# Side-chain changes in a nanobody against TPD1 protein homolog 1-like

The target is TPD1 protein homolog 1-like, from Mesangiospermae.

Target sequence: MAATLYVLGLLLLIAFSQDVARAEGRALLQNGACTYEDITISNGVTGKHPSGIPIYSVVILNECDFPCNISNIRLRCGWFTSATLINPNGFRRLQYDDCLVNNGRPLLPGIAVSFHYTAQFLNPLSVSSADISC

Starting nanobody, numbered sequentially: QVQLVESGGGSVQAGGSLRLSCAASGVISGLNSMGWFRQAPGKQREFVAAILLIVDKPYYADSVKGRFTITRDNAKNTMYLQMDSLKPEDTAVYYCNASKTPNIRGLDGYWGQGTQVTVSS

Modelled complex:
């Protein structure tokens, strides 16, 4: 009985410590830092090619509230394919599951890169790495 | 050249609502973003809301999220800002912005002359 109460009390203290540390980290980010989680990606169907193949629109935006430039943005993109050309200075696949945004150039706060692709299915995109300069 | 004309500003009591309009005319085919900014006396102009037109997706400043709604009527080339649950701190001149680059900061682009919104306590 007593040992069970000490273990529950210890687990609650550990959980509280983790919550406080997470809250402090979040507050520090809000006060002066951005992460690559401040890069947001919109990726969805917005039209149809005359051939009947869906057109997807992508917007990759630096939503950071602090004046941090985010450069060398890499995405997990699988076997990204498009039946139509995409300007390689805006977006290109380097290798399997490794796509480069904006040719590595910085996105300033509030600036986006946008493009369309045509494919039978949505190609999932997520940020894998980026360089943050504040 | 793009012209932007704001309308719908005025005075309202706290908790009230206003709807701003921004009509765009001229060479508008190359616009990629439209948005609203505001400037209170003695303060810097700040972002309120924007639409990135390629994805038709709205973005909001944290201070207005849940209270303001930005929409667009493509047929009329008009953008709207529905402002609900207004607070005295929303008092400002509201400016419409449009840009040929996809952005939500309005660092480049076209600006309207502004419309006054006053919220009394």
């Amino acid at each position: 009985m007593a040992a069970t109460l000490y273990v529950l009390g210890l687990l609650l203290l550990i959980a509280f410590s983790q919550d406080v540390a997470r809250a402090e980290g979040r507050a520090l980010l809000q006060n002066g830092a951005c992460t690559y989680e401040d890069i947001t990606i919109s990726n969805g169907v917005t039209g149809k090619h005359p051939s009947g193949i869906p057109i997807y629109s992508v917007v990759i935006l630096n939503e950071c509230d602090f004046p941090c430039n985010i450069s060398n943005i890499r995405l997990r993109c699988g076997w990204f394919t498009s039946a139509t050309l995409i300007n390689p200075n805006g977006f290109r696949r380097l290798q399997y599951d490794d796509c480069l945004v904006n040719n590595g150039r910085p996105l300033l706060p509030g600036i986006a890169v946008s493009f369309h692709y045509t494919a039978q299915f949505l190609n999932p995109l997520s940020v894998s790495s980026a360089d943050i300069s504040c | 050249q793009v012209q932007l004309v704001e309308s719908g500003g005025g005075s309202v009591q706290a908790g009230g609502s206003l709807r701003l309009s921004c009509a765009a005319s001229g060479v508008i085919s190359g616009l990629n973003s439209m948005g609203w900014f505001r400037q209170a006396p003695g303060k810097q102009r700040e972002f309120v809301a924007a639409i990135l037109l390629i994805v038709d997706k709205p973005y909001y400043a944290d201070s207005v999220k849940g209270r303001f709604t930005i929409t667009r009527d493509n047929a009329k080339n008009t953008m709207y800002l529905q402002m609900d649950s207004l607070k005295p701190e929303d008092t400002a001149v509201y400016y419409c912005n449009a840009s040929k680059t996809p952005n939500i900061r309005g660092l480049d682009g076209y600006w309207g002359q502004g419309t006054q919104v006053t919220v009394s306590s």

All structures and binding outcomes come from a predictive model's assessment of each interface, not from measurement.

## 1. Y to M at position 59

In the binder's CDR2 loop, Y59 rests against target L61 and E63. With methionine in its place, the modelled interface deteriorates. The model cannot place this variant reliably; a flexible chain may be a poor substitute for the broad aromatic ring.

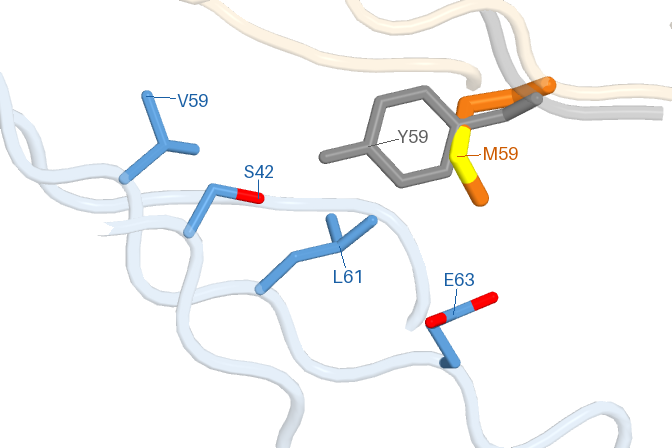
Y to M at position 59, with the old side chain gray, the new one orange and target S42, V59, L61 and E63 blue. Each close-up shows one of several predicted models, with close polar atoms joined by dashes; only those that persist from model to model count as bonds in the text.

## 2. I to L at position 104

Binder I104, in CDR3, touches target L61 and forms a backbone hydrogen bond with target G110. The leucine variant is expected to be a stronger binder and becomes the best design so far. L104 keeps both interactions and also packs against G110, while binder V55 gains contact with target S42. Moving the branch one carbon outward probably improves the hydrophobic fit.

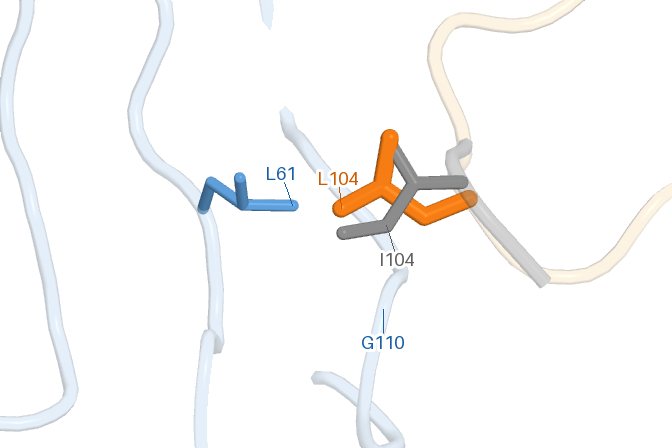
I to L at position 104, beside target L61 and G110.

## 3. R to W at position 105

With L104 carried forward, CDR3 residue R105 hydrogen-bonds to the backbone of target P109 and lies against target G110 and I111. Tryptophan makes binding much less likely, by the model. It keeps the hydrogen bond but trades packing against I111 for P109, and the binder shifts. The rigid ring may not fit where arginine lies.

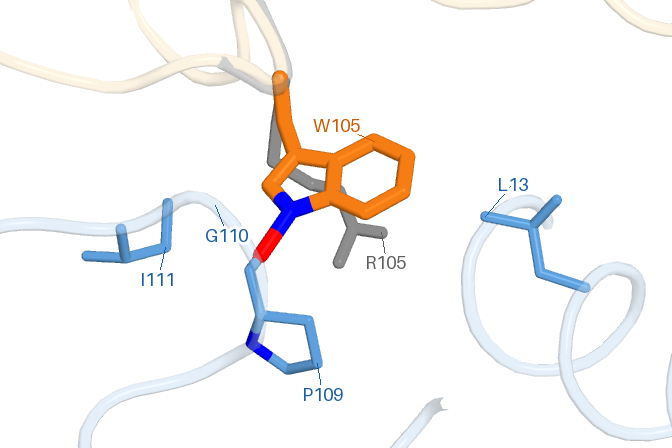
R to W at position 105, with the old binder overlaid on the new pose near target P109, G110 and I111.

## 4. N to E at position 103

N103 of CDR3 sits against target I111. Glutamate here gives a much weaker predicted binder. No dependable pose emerges, possibly because a charge is costly beside that hydrophobic side chain.

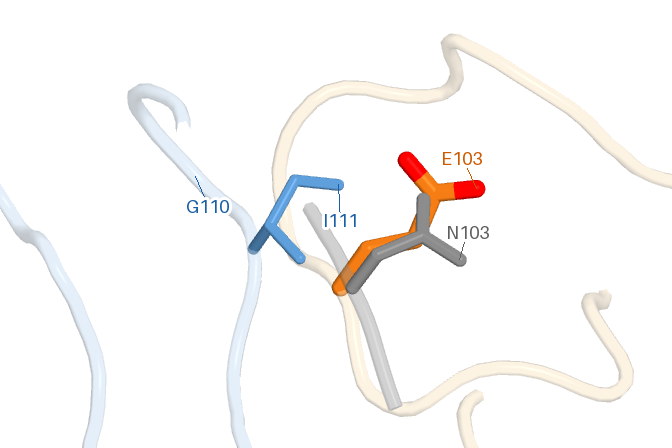
N to E at position 103, near target G110 and I111.

## 5. P to T at position 102

Binder P102, in CDR3, contacts target A112, and their backbones share a hydrogen bond. The modelled interface deteriorates sharply with threonine, and the binder's placement becomes uncertain. Proline's ring may hold the loop in the shape that this backbone pairing needs.

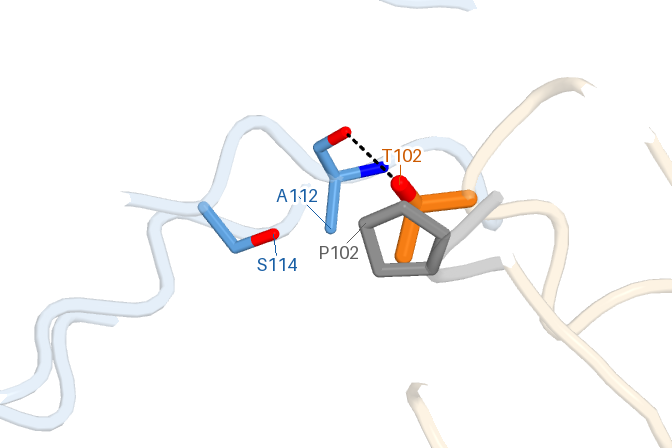
P to T at position 102, alongside target A112 and S114.

## 6. K to L at position 57

K57 in CDR2 donates a hydrogen bond to target S42. The leucine variant is far less likely to bind, by the model. Leucine only grazes target T46, S57 and V59, and the binder moves, rearranging the contacts of its I54 and V55. Lysine's reach and polar tip probably help position the loop.

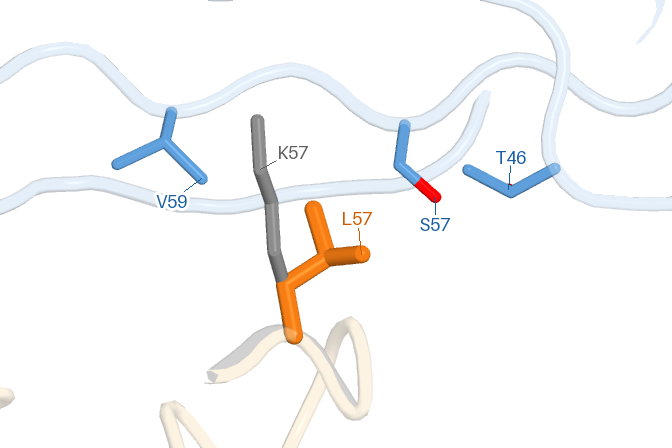
K to L at position 57, with the old binder overlaid on the new pose near target T46, S57 and V59.

## 7. I to E at position 54

CDR2 residue I54 lies across target S57, S114, F115 and H116. With glutamate, the design is expected to be a much weaker binder. The model finds no convincing arrangement, perhaps because covering this strand surface would strip water from the carboxylate.

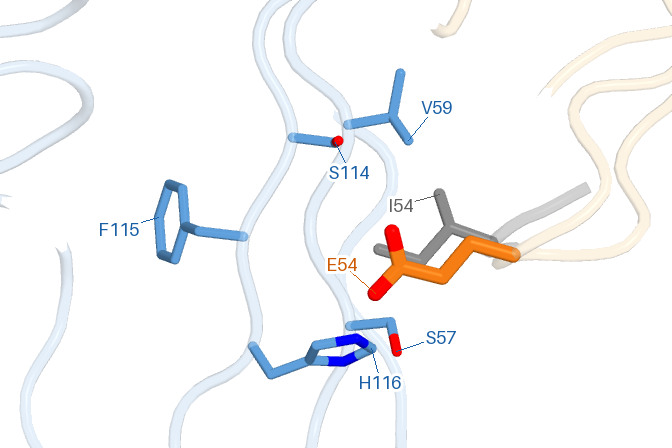
I to E at position 54, overlaid on the earlier pose beside target S57, S114, F115 and H116.

## 8. K to W at position 57

Tryptophan replaces binder K57, the hydrogen-bond partner of target S42. The modelled interface deteriorates greatly. The ring packs against target S42, S57 and V59, but the pose shifts. Despite new hydrogen bonds elsewhere, binder I54 loses its packing against target S114 and H116, and binder V55 leaves S42. The added bulk appears to unseat its neighbours.

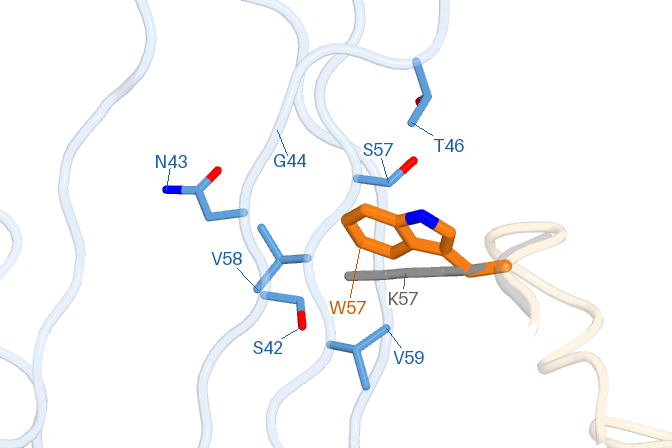
K to W at position 57, with the old binder overlaid on the new pose near target S42, S57 and V59.

## 9. I to D at position 54

Aspartate takes the place of binder I54, which touches target S57, S114, F115 and H116. By the model, binding becomes much less likely. The pose is unresolved, and as with glutamate, exchanging hydrocarbon for charge is a plausible cause.

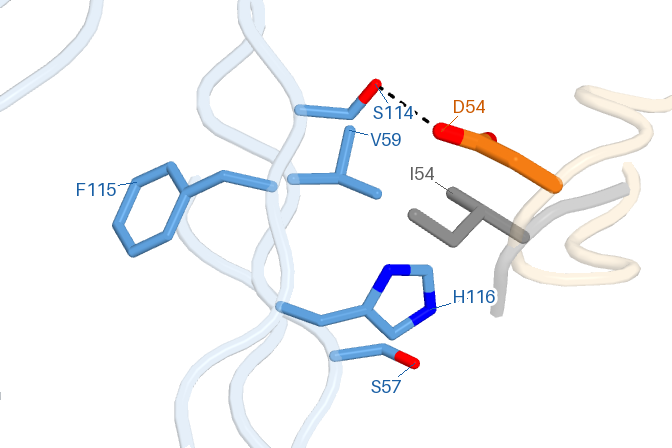
I to D at position 54, among target S57, S114, F115 and H116.

## 10. V to Q at position 55

V55 in CDR2 meets target S42, S57 and V59. The glutamine variant is predicted to be a far weaker binder. It has no reliable placement; the polar amide may be ill suited to the nonpolar surface of target V59.

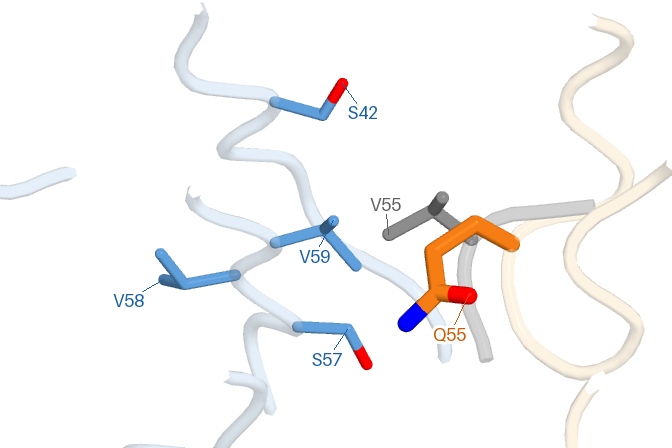
V to Q at position 55, overlaid on the earlier pose beside target S42, S57 and V59.

## 11. L to H at position 52

Binder L52, in CDR2, only brushes target V59. On the change to histidine, the modelled interface deteriorates severely, leaving no trustworthy pose. So slight a contact does not explain the loss, though leucine may support the loop's shape.

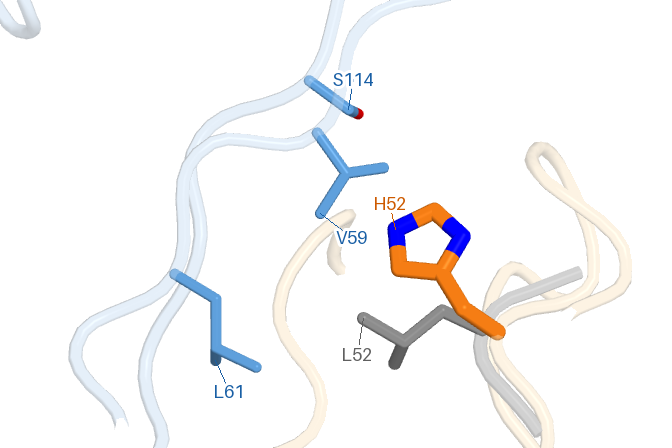
L to H at position 52, overlaid on the earlier pose near target V59, L61 and S114.

## 12. V to M at position 55

Methionine replaces binder V55, which contacts target S42, S57 and V59. The modelled interface improves greatly, making this the best design so far. M55 keeps those partners and also reaches target T46, while binder K57 now rests against S42 without its hydrogen bond. A longer, flexible, nonpolar chain probably covers the strands more completely.

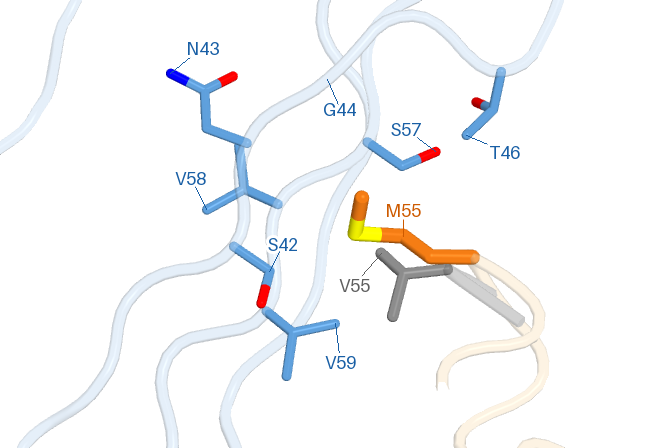
V to M at position 55, among target S42, T46, S57 and V59.

## 13. M to G at position 55

In the design now carrying M55 and L104, binder M55 spans target S42, T46, S57 and V59. Glycine is expected to give a much weaker binder. It scarcely reaches target S57, which binder I54 also stops packing against. Removing the side chain presumably leaves this patch uncovered.

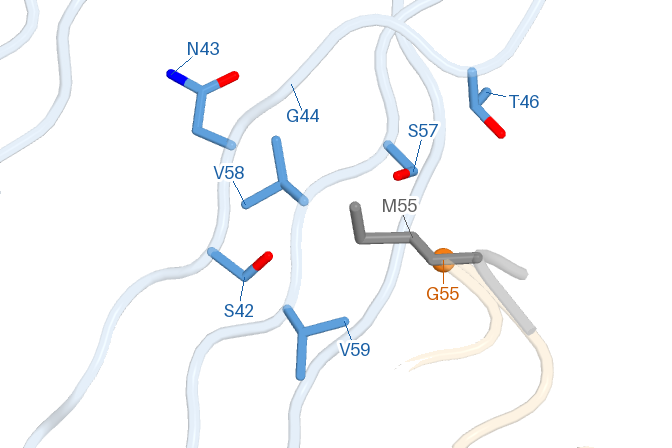
M to G at position 55, near target S42, T46, S57 and V59.

## 14. M to H at position 55

Binder M55, lying over target S42, T46, S57 and V59, changes to histidine. The variant is less likely to bind, by the model. Histidine retains only V59, and binder K57 loses contact with target S42. A rigid, polar ring seems unable to follow the surface as methionine does.

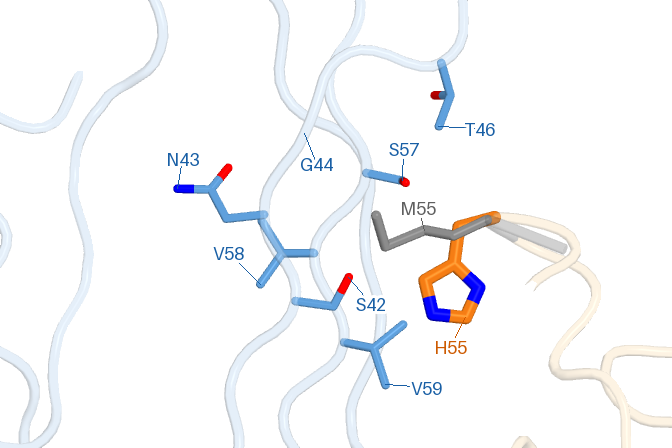
M to H at position 55, beside target S42, T46, S57 and V59.

## 15. P to W at position 102

Tryptophan replaces binder P102, which touches target A112 and pairs with its backbone. Predicted binding is far weaker, and the model settles on no clear pose. Together with the threonine result, this suggests that proline's backbone constraint matters, although bulk may also contribute here.

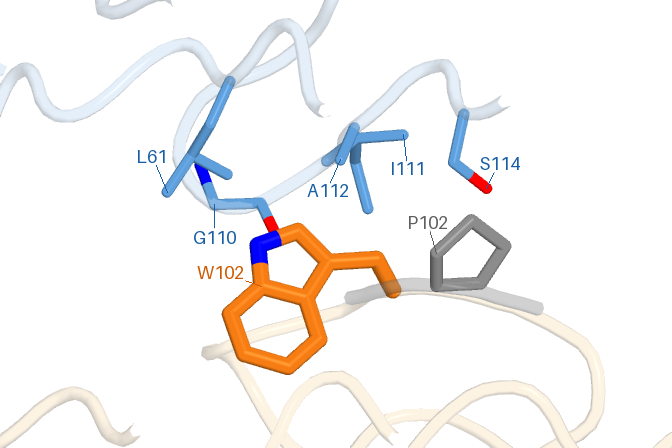
P to W at position 102, overlaid on the earlier pose near target I111, A112 and S114.

## 16. I to L at position 54

Binder I54, against target S57, S114, F115 and H116, becomes its isomer leucine. The modelled interface deteriorates markedly. Leucine keeps every partner except H116, and binder K57 returns from packing against target S42 to hydrogen-bonding with it. This position appears to need isoleucine's shape as well as its hydrophobicity.

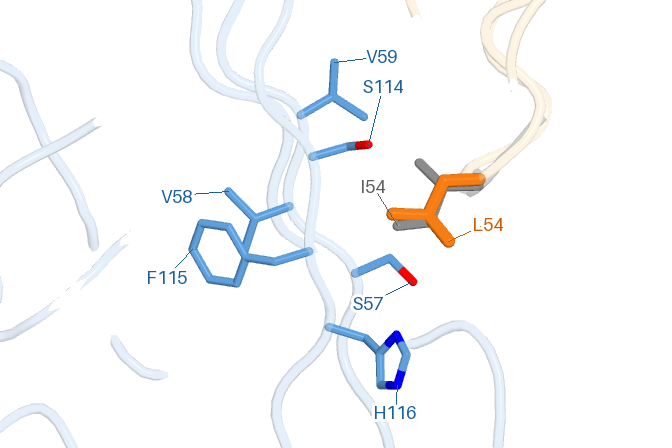
I to L at position 54, alongside target S57, S114, F115 and H116.

## 17. Y to M at position 59

This change recurs with M55 and L104 present, where binder Y59 touches only target L61. The variant is expected to be a much weaker binder than the best design so far. Its placement is again uncertain, consistent with a need for the aromatic ring in both backgrounds.

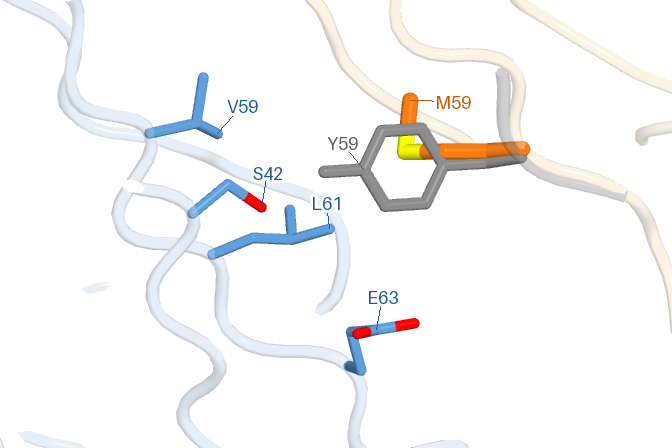
Y to M at position 59, overlaid on the earlier pose near target L61 and E63.

## 18. R to N at position 105

Binder R105 now lies along target G110 and I111. With asparagine, the model rates binding as far less likely and yields no dependable pose. The shorter side chain may lack the reach to cover these residues.

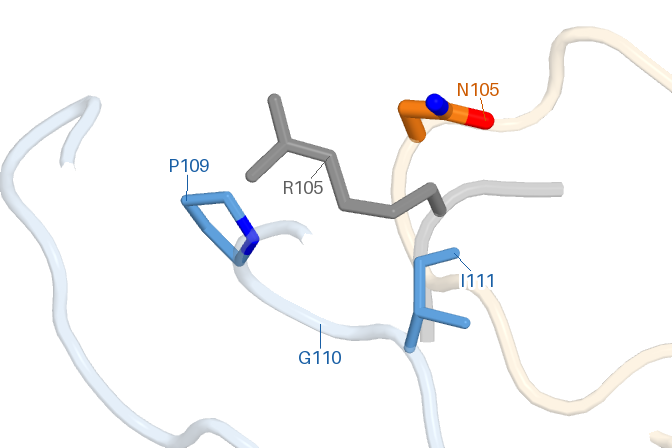
R to N at position 105, overlaid on the earlier pose beside target P109, G110 and I111.

## What the predictions favor

The best design overall is variant 12, which combines V to M at position 55 with I to L at position 104. Its interface is modelled with confidence, and it is expected to be a much stronger binder than the starting nanobody.

Final sequence: QVQLVESGGGSVQAGGSLRLSCAASGVISGLNSMGWFRQAPGKQREFVAAILLIMDKPYYADSVKGRFTITRDNAKNTMYLQMDSLKPEDTAVYYCNASKTPNLRGLDGYWGQGTQVTVSS

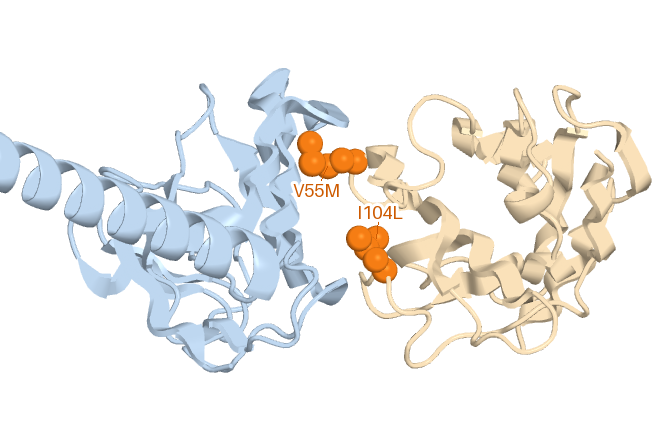
The final complex, with the target pale blue, the binder pale orange and the changed side chains M55 and L104 as orange spheres.

The predictions favor closely fitted nonpolar side chains over the target's strands. In CDR2, that means isoleucine at 54 against target S57 and S114 to H116, and methionine at 55 across target S42, T46, S57 and V59. Around them, the model prefers leucine at 52, lysine at 57 beside target S42, and tyrosine at 59 on target L61.

In CDR3, it favors backbone hydrogen bonds from proline at 102 to target A112 and from leucine at 104 to target G110, with that leucine also touching target L61. Neutral N103 and long, flexible R105 join binder L107 around target I111.

The changes to avoid, by the model, are acidic residues at 54 or 103, polar residues or glycine at 55, histidine at 52, tryptophan at 57 or 105, and loss of the proline at 102. Hydrophobicity alone does not appear sufficient: changing isoleucine to leucine improves the modelled interface at 104 but greatly worsens it at 54.